# Substitutions in a minibinder against ribosomal protein uL22

The target was large ribosomal subunit protein uL22 from Mesoplasma florum.

Target sequence: MEAKAYLNMIRISPRKVRLVADTIRNKPVAAAIATLYNLDKRSAEPVLKLLNSAIANAVNNNGMDADKLFVKTIFVNEGPTLKRFRPRAHGRAYEILKRTSHVTIIVSDERI

Starting binder sequence: SREAMRREVARLFAEARREGDMREIIIAAAEAPSPGGERRAERHLRRIRRPRLRAIGEEILRILRELLAQ

Predicted starting complex, target first:
């Protein structure tokens, strides 16, 4: 069985989130949790929140055993780029681009 | 050191596996960093009936809190 979770529109670039995702792919969830706690808080916190959601879905919705779960799949898609304007001297404003990410995680209790 | 703490967490998870069912420990560790998550994590650990397994879970959470504080 599998359980999924999504975290969309996070204000972290896809490149940064993919580095974190790569550290936990294929790991048992206990090892993934320990890994995420050891990483930079800003980059790892959204992924830990996502992993928590996937574990909750597995346990609460599918009746899966938390101690058998592993991260089967995690991937990051680029979300929309948000525009923000900041005032500057000389009466000009300039545009700041804020990248976003959409992250999907799948946990499973079956290795094939 | 952070690396020493990470190794101890891994050792404690392995010890918990040998003692019994890790379900509540895993859930507690995943929830602890969320808002209100510390209280929910403590609730999960109290569900563990085996005193040794509960003690291992409590030590895991103590170390993880220290890692977050750094």
């Amino acid at each position: 069985m599998e359980a999924k979770a999504y975290l969309n529109m996070i204000r972290i670039s896809p490149r940064k989130v993919r580095l974190v995702a790569d550290t936990i792919r294929n790991k048992p969830v206990a090892a993934a949790i320990a890994t995420l706690y050891n990483l930079d808080k800003r980059s790892a916190e959204p992924v830990l929140k996502l992993l928590n959601s996937a574990i909750a879905n597995a346990v609460n919705n599918n009746g899966m055993d938390a101690d058998k779960l592993f991260v089967k799949t995690i991937f990051v898609n680029e979300g929309p780029t948000l525009k923000r304007f900041r005032p500057r001297a000389h009466g000009r404003a300039y545009e700041i681009l804020k990248r976003t990410s959409h992250v999907t995680i799948i946990v499973s209790d079956e290795r094939i | 050191s952070r690396e020493a703490m990470r190794r101890e967490v891994a050792r404690l998870f392995a010890e918990a596996r040998r003692e019994g069912d890790m379900r509540e420990i895993i859930i507690a560790a995943a929830e602890a960093p969320s808002p209100g998550g510390e209280r929910r994590a403590e609730r999960h650990l109290r569900r563990i009936r085996r005193p040794r397994l509960r003690a291992i879970g409590e030590e895991i959470l103590r170390i993880l809190r220290e890692l977050l504080a750094q």

All structures and binding outcomes described here were predicted by computation, not measured.

## Trial 1: A30T

Binder A30, in helix 2, lay against target N52. Threonine here was predicted to be tolerated, with essentially no change, and the starting design remained the incumbent. T30 hydrogen bonded to N52 and reached target I33, but binder I26 lost target A66, so gains and losses may have cancelled.

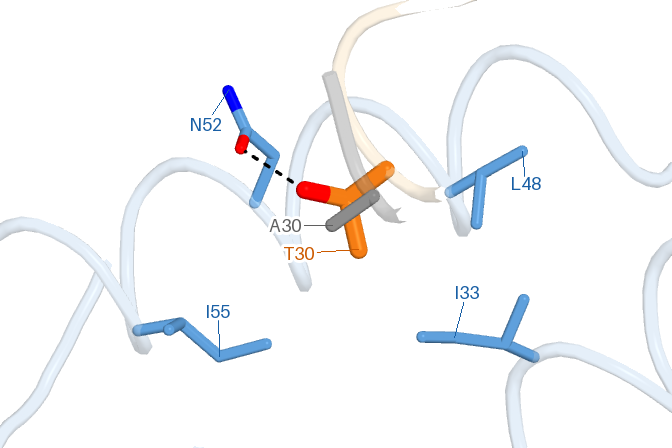
Binder A30T, with the old side chain gray, the new one orange and target I33, L48, N52 and I55 blue. Each close-up shows one of several predicted models, with close polar atoms joined by dashes; the discussion ignores those that don't recur across predictions.

## Trial 2: L68R

In helix 4, binder L68 rested on target Y37. Changing it to arginine was expected to hurt, and leucine stayed. The variant could not be placed reliably on the target, so it is only an inference that the aromatic ring preferred a compact, nonpolar neighbour.

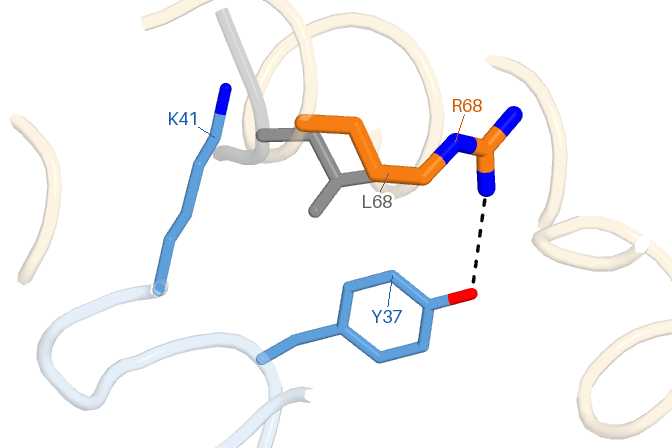
Binder L68R beside target Y37 and K41.

## Trial 3: D21S

Binder D21, in the loop before helix 2, sat near the like charges of target D65 and D67. With serine, the modelled interaction became much stronger, and this variant became the incumbent. S21 hydrogen bonded to D67, while binder R17 lost its salt bridge and hydrogen bond to that residue. The fit of a short hydroxyl side chain against the acidic patch probably mattered, along with relief of repulsion.

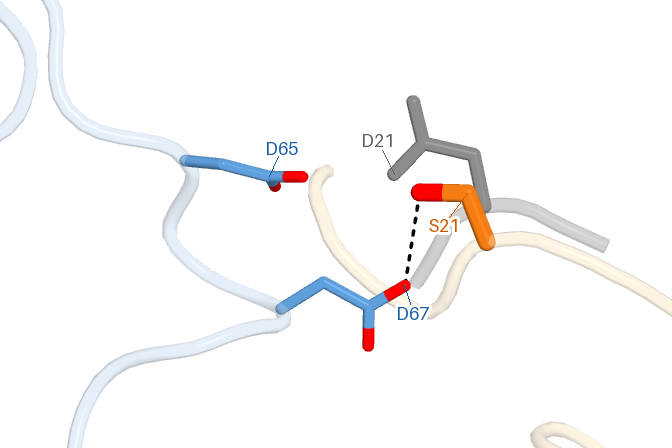
Binder D21S with target D65 and D67.

## Trial 4: A30F

Phenylalanine replaced binder A30, whose methyl group touched target N52. The substitution was predicted to be severely damaging and was dropped. No dependable binding arrangement emerged; a plausible reading is that helix 2 ran too close to the target here to admit a ring.

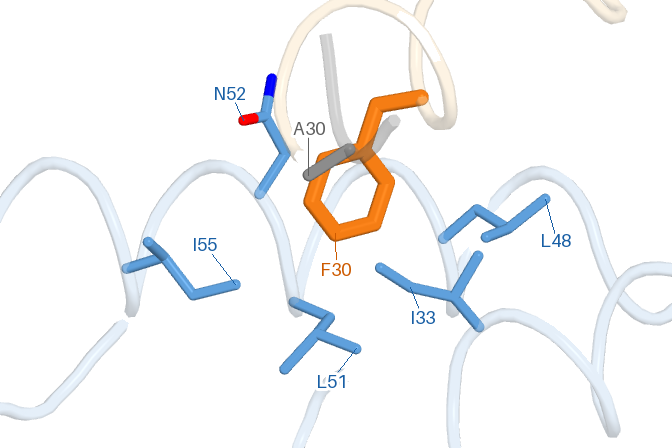
Binder A30F among target I33, L48, L51, N52 and I55.

## Trial 5: P33V

Binder P33, in the loop after helix 2, nestled against target Y37 and L48. Valine made the modelled interaction far weaker, so proline was kept. V33 touched target L48 and K49 but not Y37. Although valine is also nonpolar, it lacks the ring that restrains proline's backbone, which may have shaped this loop.

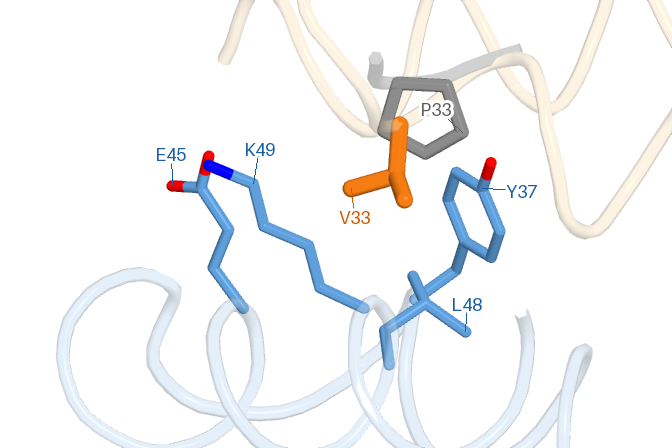
Binder P33V with target Y37, E45, L48 and K49.

## Trial 6: R39P

Binder R39, in helix 3, had no consistent contact with the target. Proline in its place was expected to hurt and was not retained. P39 made no regular contact either, but binder L67 came away from target Y37. Proline lacks the amide hydrogen used in helical hydrogen bonds, so it may have disturbed the fold supporting the interface.

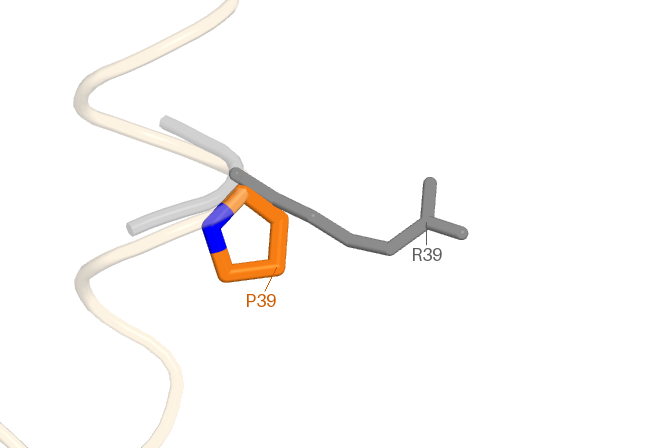
Binder R39P, with no target residue near enough to draw.

## Trial 7: P33A

Alanine took the place of binder P33, the loop residue against target Y37 and L48. The change was predicted to be highly damaging, and the incumbent stood. A33 still touched both residues and added a hydrogen bond from its backbone to Y37, so the local contacts did not explain the loss. Packing along helix 2 changed, perhaps because the loop was less constrained.

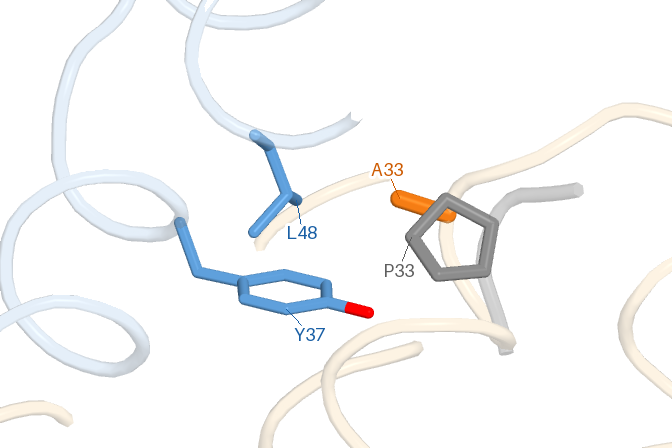
Binder P33A next to target Y37 and L48.

## Trial 8: S21N

Binder S21, which hydrogen bonded to target D67, was changed to asparagine. The modelled interaction weakened sharply, and serine stayed. N21 bonded to target D65 instead and merely leaned on D67. The backbone of binder M22 lost its own hydrogen bond to D67, although binder R17 regained its salt bridge. The larger amide probably upset the loop's close fit, suggesting that neutrality alone was not enough.

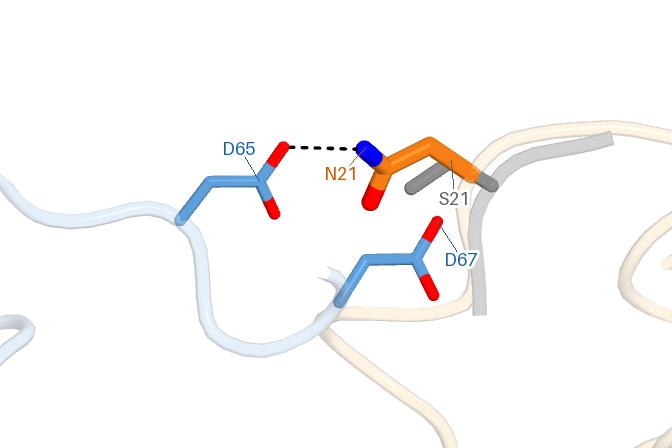
Binder S21N with target D65 and D67.

## Trial 9: A29K

In helix 2, binder A29 contacted target I33 and hydrogen bonded through its backbone to target Y37. Lysine was expected to hurt badly and was discarded. K29 reached target I33, Y37, L48 and N52, but the whole binder shifted, bringing binder E3 near the like charge of target D40. The long side chain apparently found room only by displacing the binder, which its extra contacts did not repay.

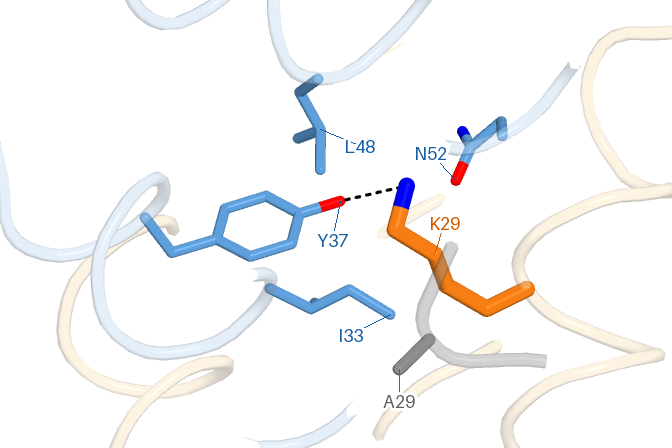
Binder A29K among target I33, Y37, L48 and N52.

## Trial 10: L67V

Binder L67, a helix 4 residue lying on target Y37, was shortened to valine. This was predicted to be very damaging, so leucine remained. V67 only grazed the tyrosine, and binder I26 and I27 lost their respective contacts with target A30 and V59. Valine's shorter reach and lower helix propensity could both have contributed.

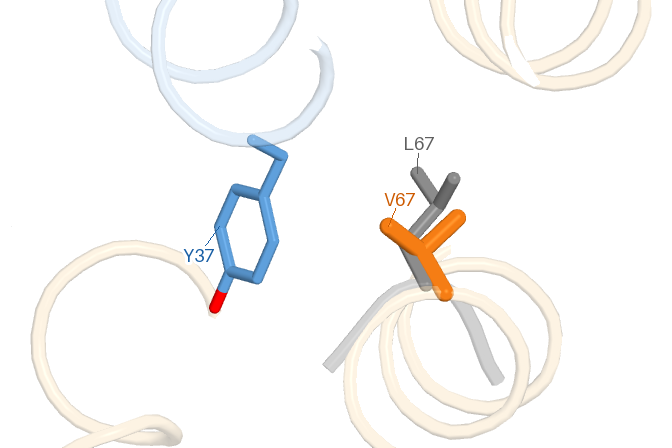
Binder L67V beside target Y37.

## Trial 11: P33Y

Tyrosine was substituted for binder P33, which sat against target Y37 and L48. A much weaker modelled interaction left the incumbent in place. Y33 hydrogen bonded to Y37 and touched target L48 and N52, but the binder moved, and its F13 parted from target A30. Added bulk probably compounded the loss of proline's backbone restraint.

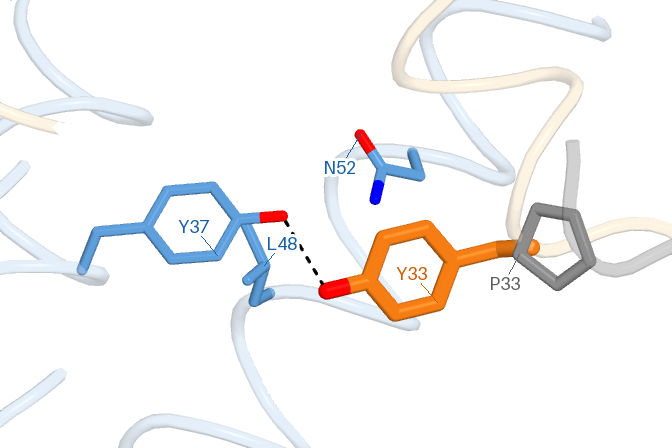
Binder P33Y with target Y37, L48 and N52, the old binder superimposed on the new pose.

## Trial 12: R40E

Binder R40, in helix 3, had no persistent partner on the target. Reversing its charge with glutamate was expected to hurt, and arginine was kept. E40 likewise found no partner, while binder L67 lost target Y37. The contacts offered no direct explanation, though altered electrostatics within the binder may have been involved.

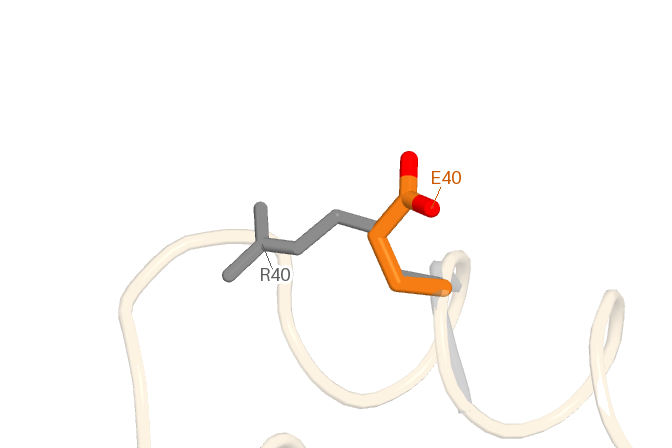
Binder R40E, with no target residue within drawing range.

## Trial 13: S21E

Glutamate replaced binder S21, the loop's hydrogen bond partner for target D67. The modelled interaction got weaker, and the substitution was not carried forward. E21 scarcely reached D67, while binder R17 recovered its salt bridge and hydrogen bond there. Since neutral asparagine had cost more, losing serine's particular fit seemed a better explanation than charge alone.

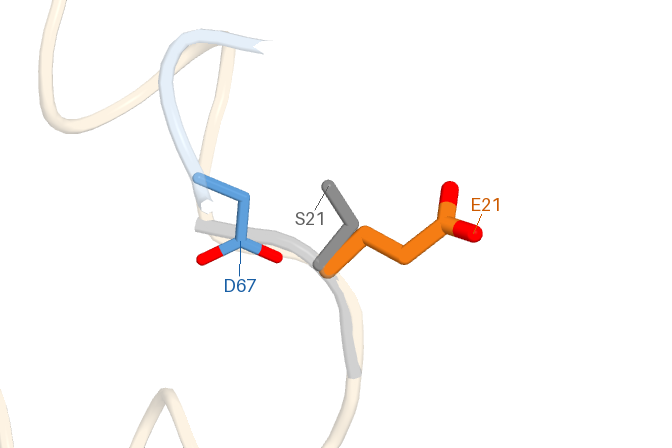
Binder S21E near target D67.

## Trial 14: A30T

Binder A30, still against target N52, was again changed to threonine, now in the design carrying D21S. It was predicted to be slightly advantageous, making D21S+A30T the incumbent. T30 hydrogen bonded to N52 and touched target I33, plausibly because a small side chain with both hydroxyl and methyl groups suited this mixed surface. Nearby, binder I26 traded target A30 for I55, and binder I27 lost target V59. Given the neutral result in trial 1, the benefit looked marginal and possibly dependent on context.

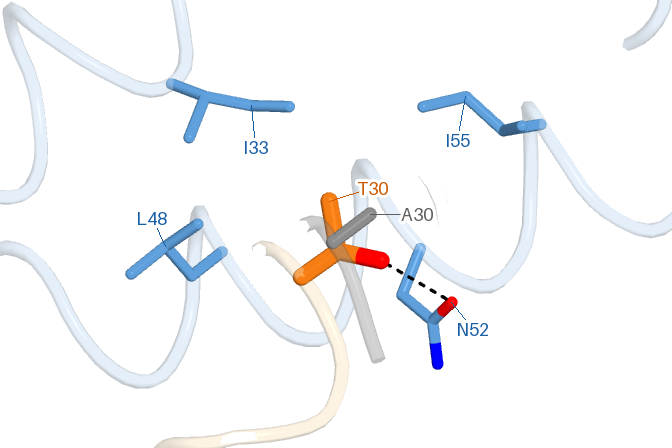
Binder A30T with target I33, L48, N52 and I55.

## Trial 15: P33A

With T30 in place, alanine was again substituted for binder P33, which contacted target Y37 and L48. It was expected to hurt greatly, and proline stayed. A33 touched Y37 and bonded to it through the backbone, but no longer reached L48. A large penalty in both backgrounds supported the idea that the loop depended on proline's shape and rigidity.

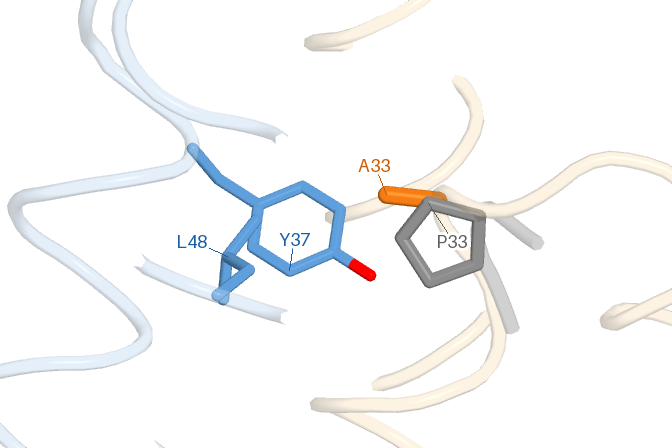
Binder P33A alongside target Y37 and L48.

## Trial 16: R2Q

In helix 1, binder R2 hydrogen bonded to the backbone of target Y37 and N38 and lay along N38. Glutamine left the modelled interaction slightly weaker and was not adopted. Q2 only brushed N38, presumably lacking arginine's reach and its several hydrogen bond donors. New contacts between binder L68 and target K41 may have softened the loss.

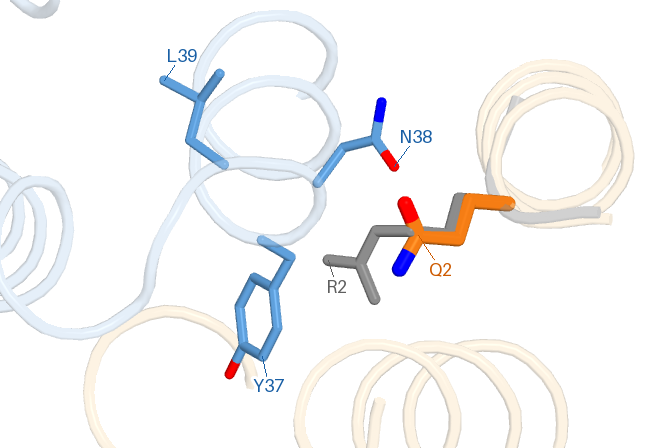
Binder R2Q with target Y37, N38 and L39.

## Trial 17: I27F

Binder I27, in helix 2, had no stable target contact in the incumbent. Phenylalanine was expected to help, and this variant became the incumbent. F27 spread over target I55, A56 and V59, while binder I26 gained target I33 and binder T30 gained target L51. The larger ring probably covered a nonpolar helical surface that isoleucine had reached poorly.

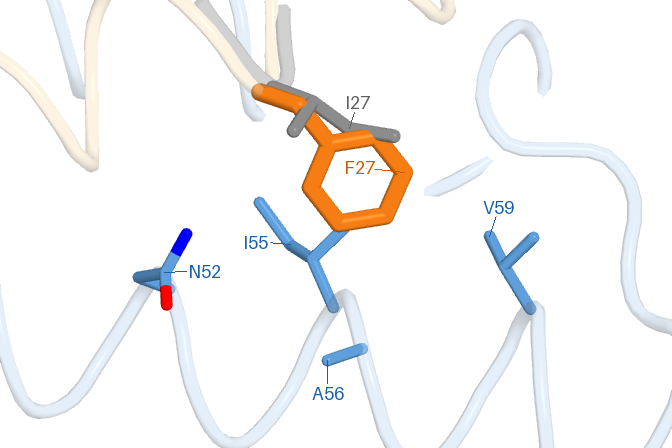
Binder I27F with target N52, I55, A56 and V59.

## Trial 18: R23W

Binder R23, near the start of helix 2, leaned on target A66. Tryptophan was predicted to be strongly damaging, so arginine was retained. W23 kept A66 and added target V59, yet distant binder R2 lost its hydrogen bonds to the backbone of target Y37 and L39. The local contacts did not account for the penalty; the rigid indole may have subtly changed how the binder was seated.

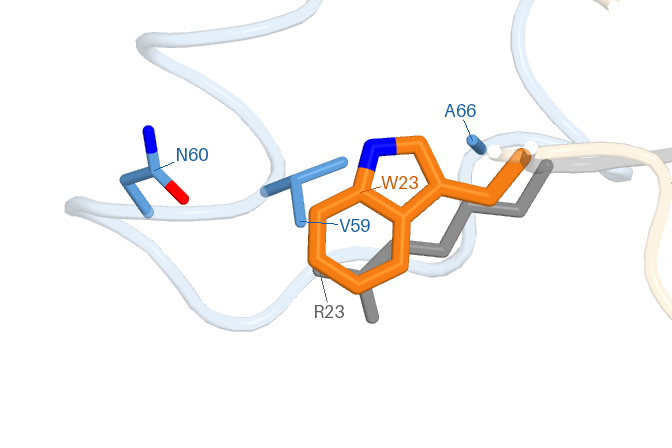
Binder R23W near target V59, N60 and A66.

## The design carrying D21S+I27F+A30T

The best design overall was D21S+I27F+A30T. Its interface was predicted with confidence, and its modelled interaction was far stronger than that of the starting design.

Final binder sequence: SREAMRREVARLFAEARREGSMREIIFAATEAPSPGGERRAERHLRRIRRPRLRAIGEEILRILRELLAQ

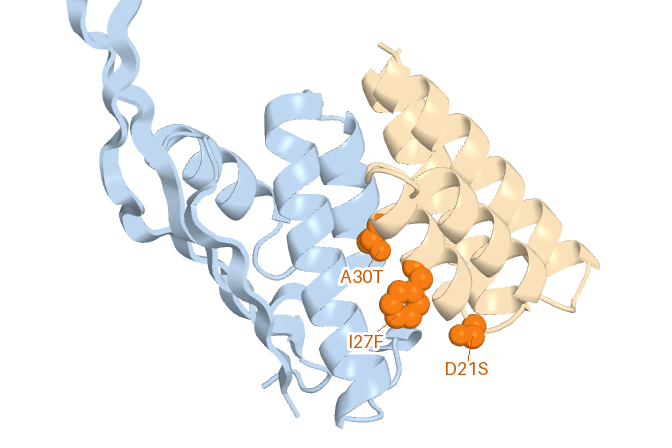
The whole final complex, with the target pale blue, the binder pale orange and the side chains of D21S+I27F+A30T as orange spheres.

## What the predictions favored against uL22

At target D67, the predictions favored a short hydrogen bond donor at binder position 21, with serine ahead of aspartate, asparagine and glutamate. Along binder helix 2, they favored matching size to the available room: phenylalanine at 27 over target I55, A56 and V59, alanine at 29 against target I33, and threonine, narrowly over alanine, at 30 beside target N52. Binder F13 and I26 supplied further nonpolar packing but were never varied.

Target Y37 was the other focus, surrounded by binder P33, L64, L67 and L68. Proline at 33 was strongly preferred to every replacement tried, and leucine was preferred at 67 and 68. Arginine at binder position 2 added a small predicted benefit, probably through hydrogen bonds to the target backbone.

The binder changes to avoid were long or bulky side chains at 29 and 30, tryptophan at 23, a shorter side chain at 67 and arginine at 68. Even away from the interface, proline at 39 and glutamate at 40 were disfavored. Extra contacts alone were a poor guide: the predictions favored adding them where the binder could keep its seating on the target.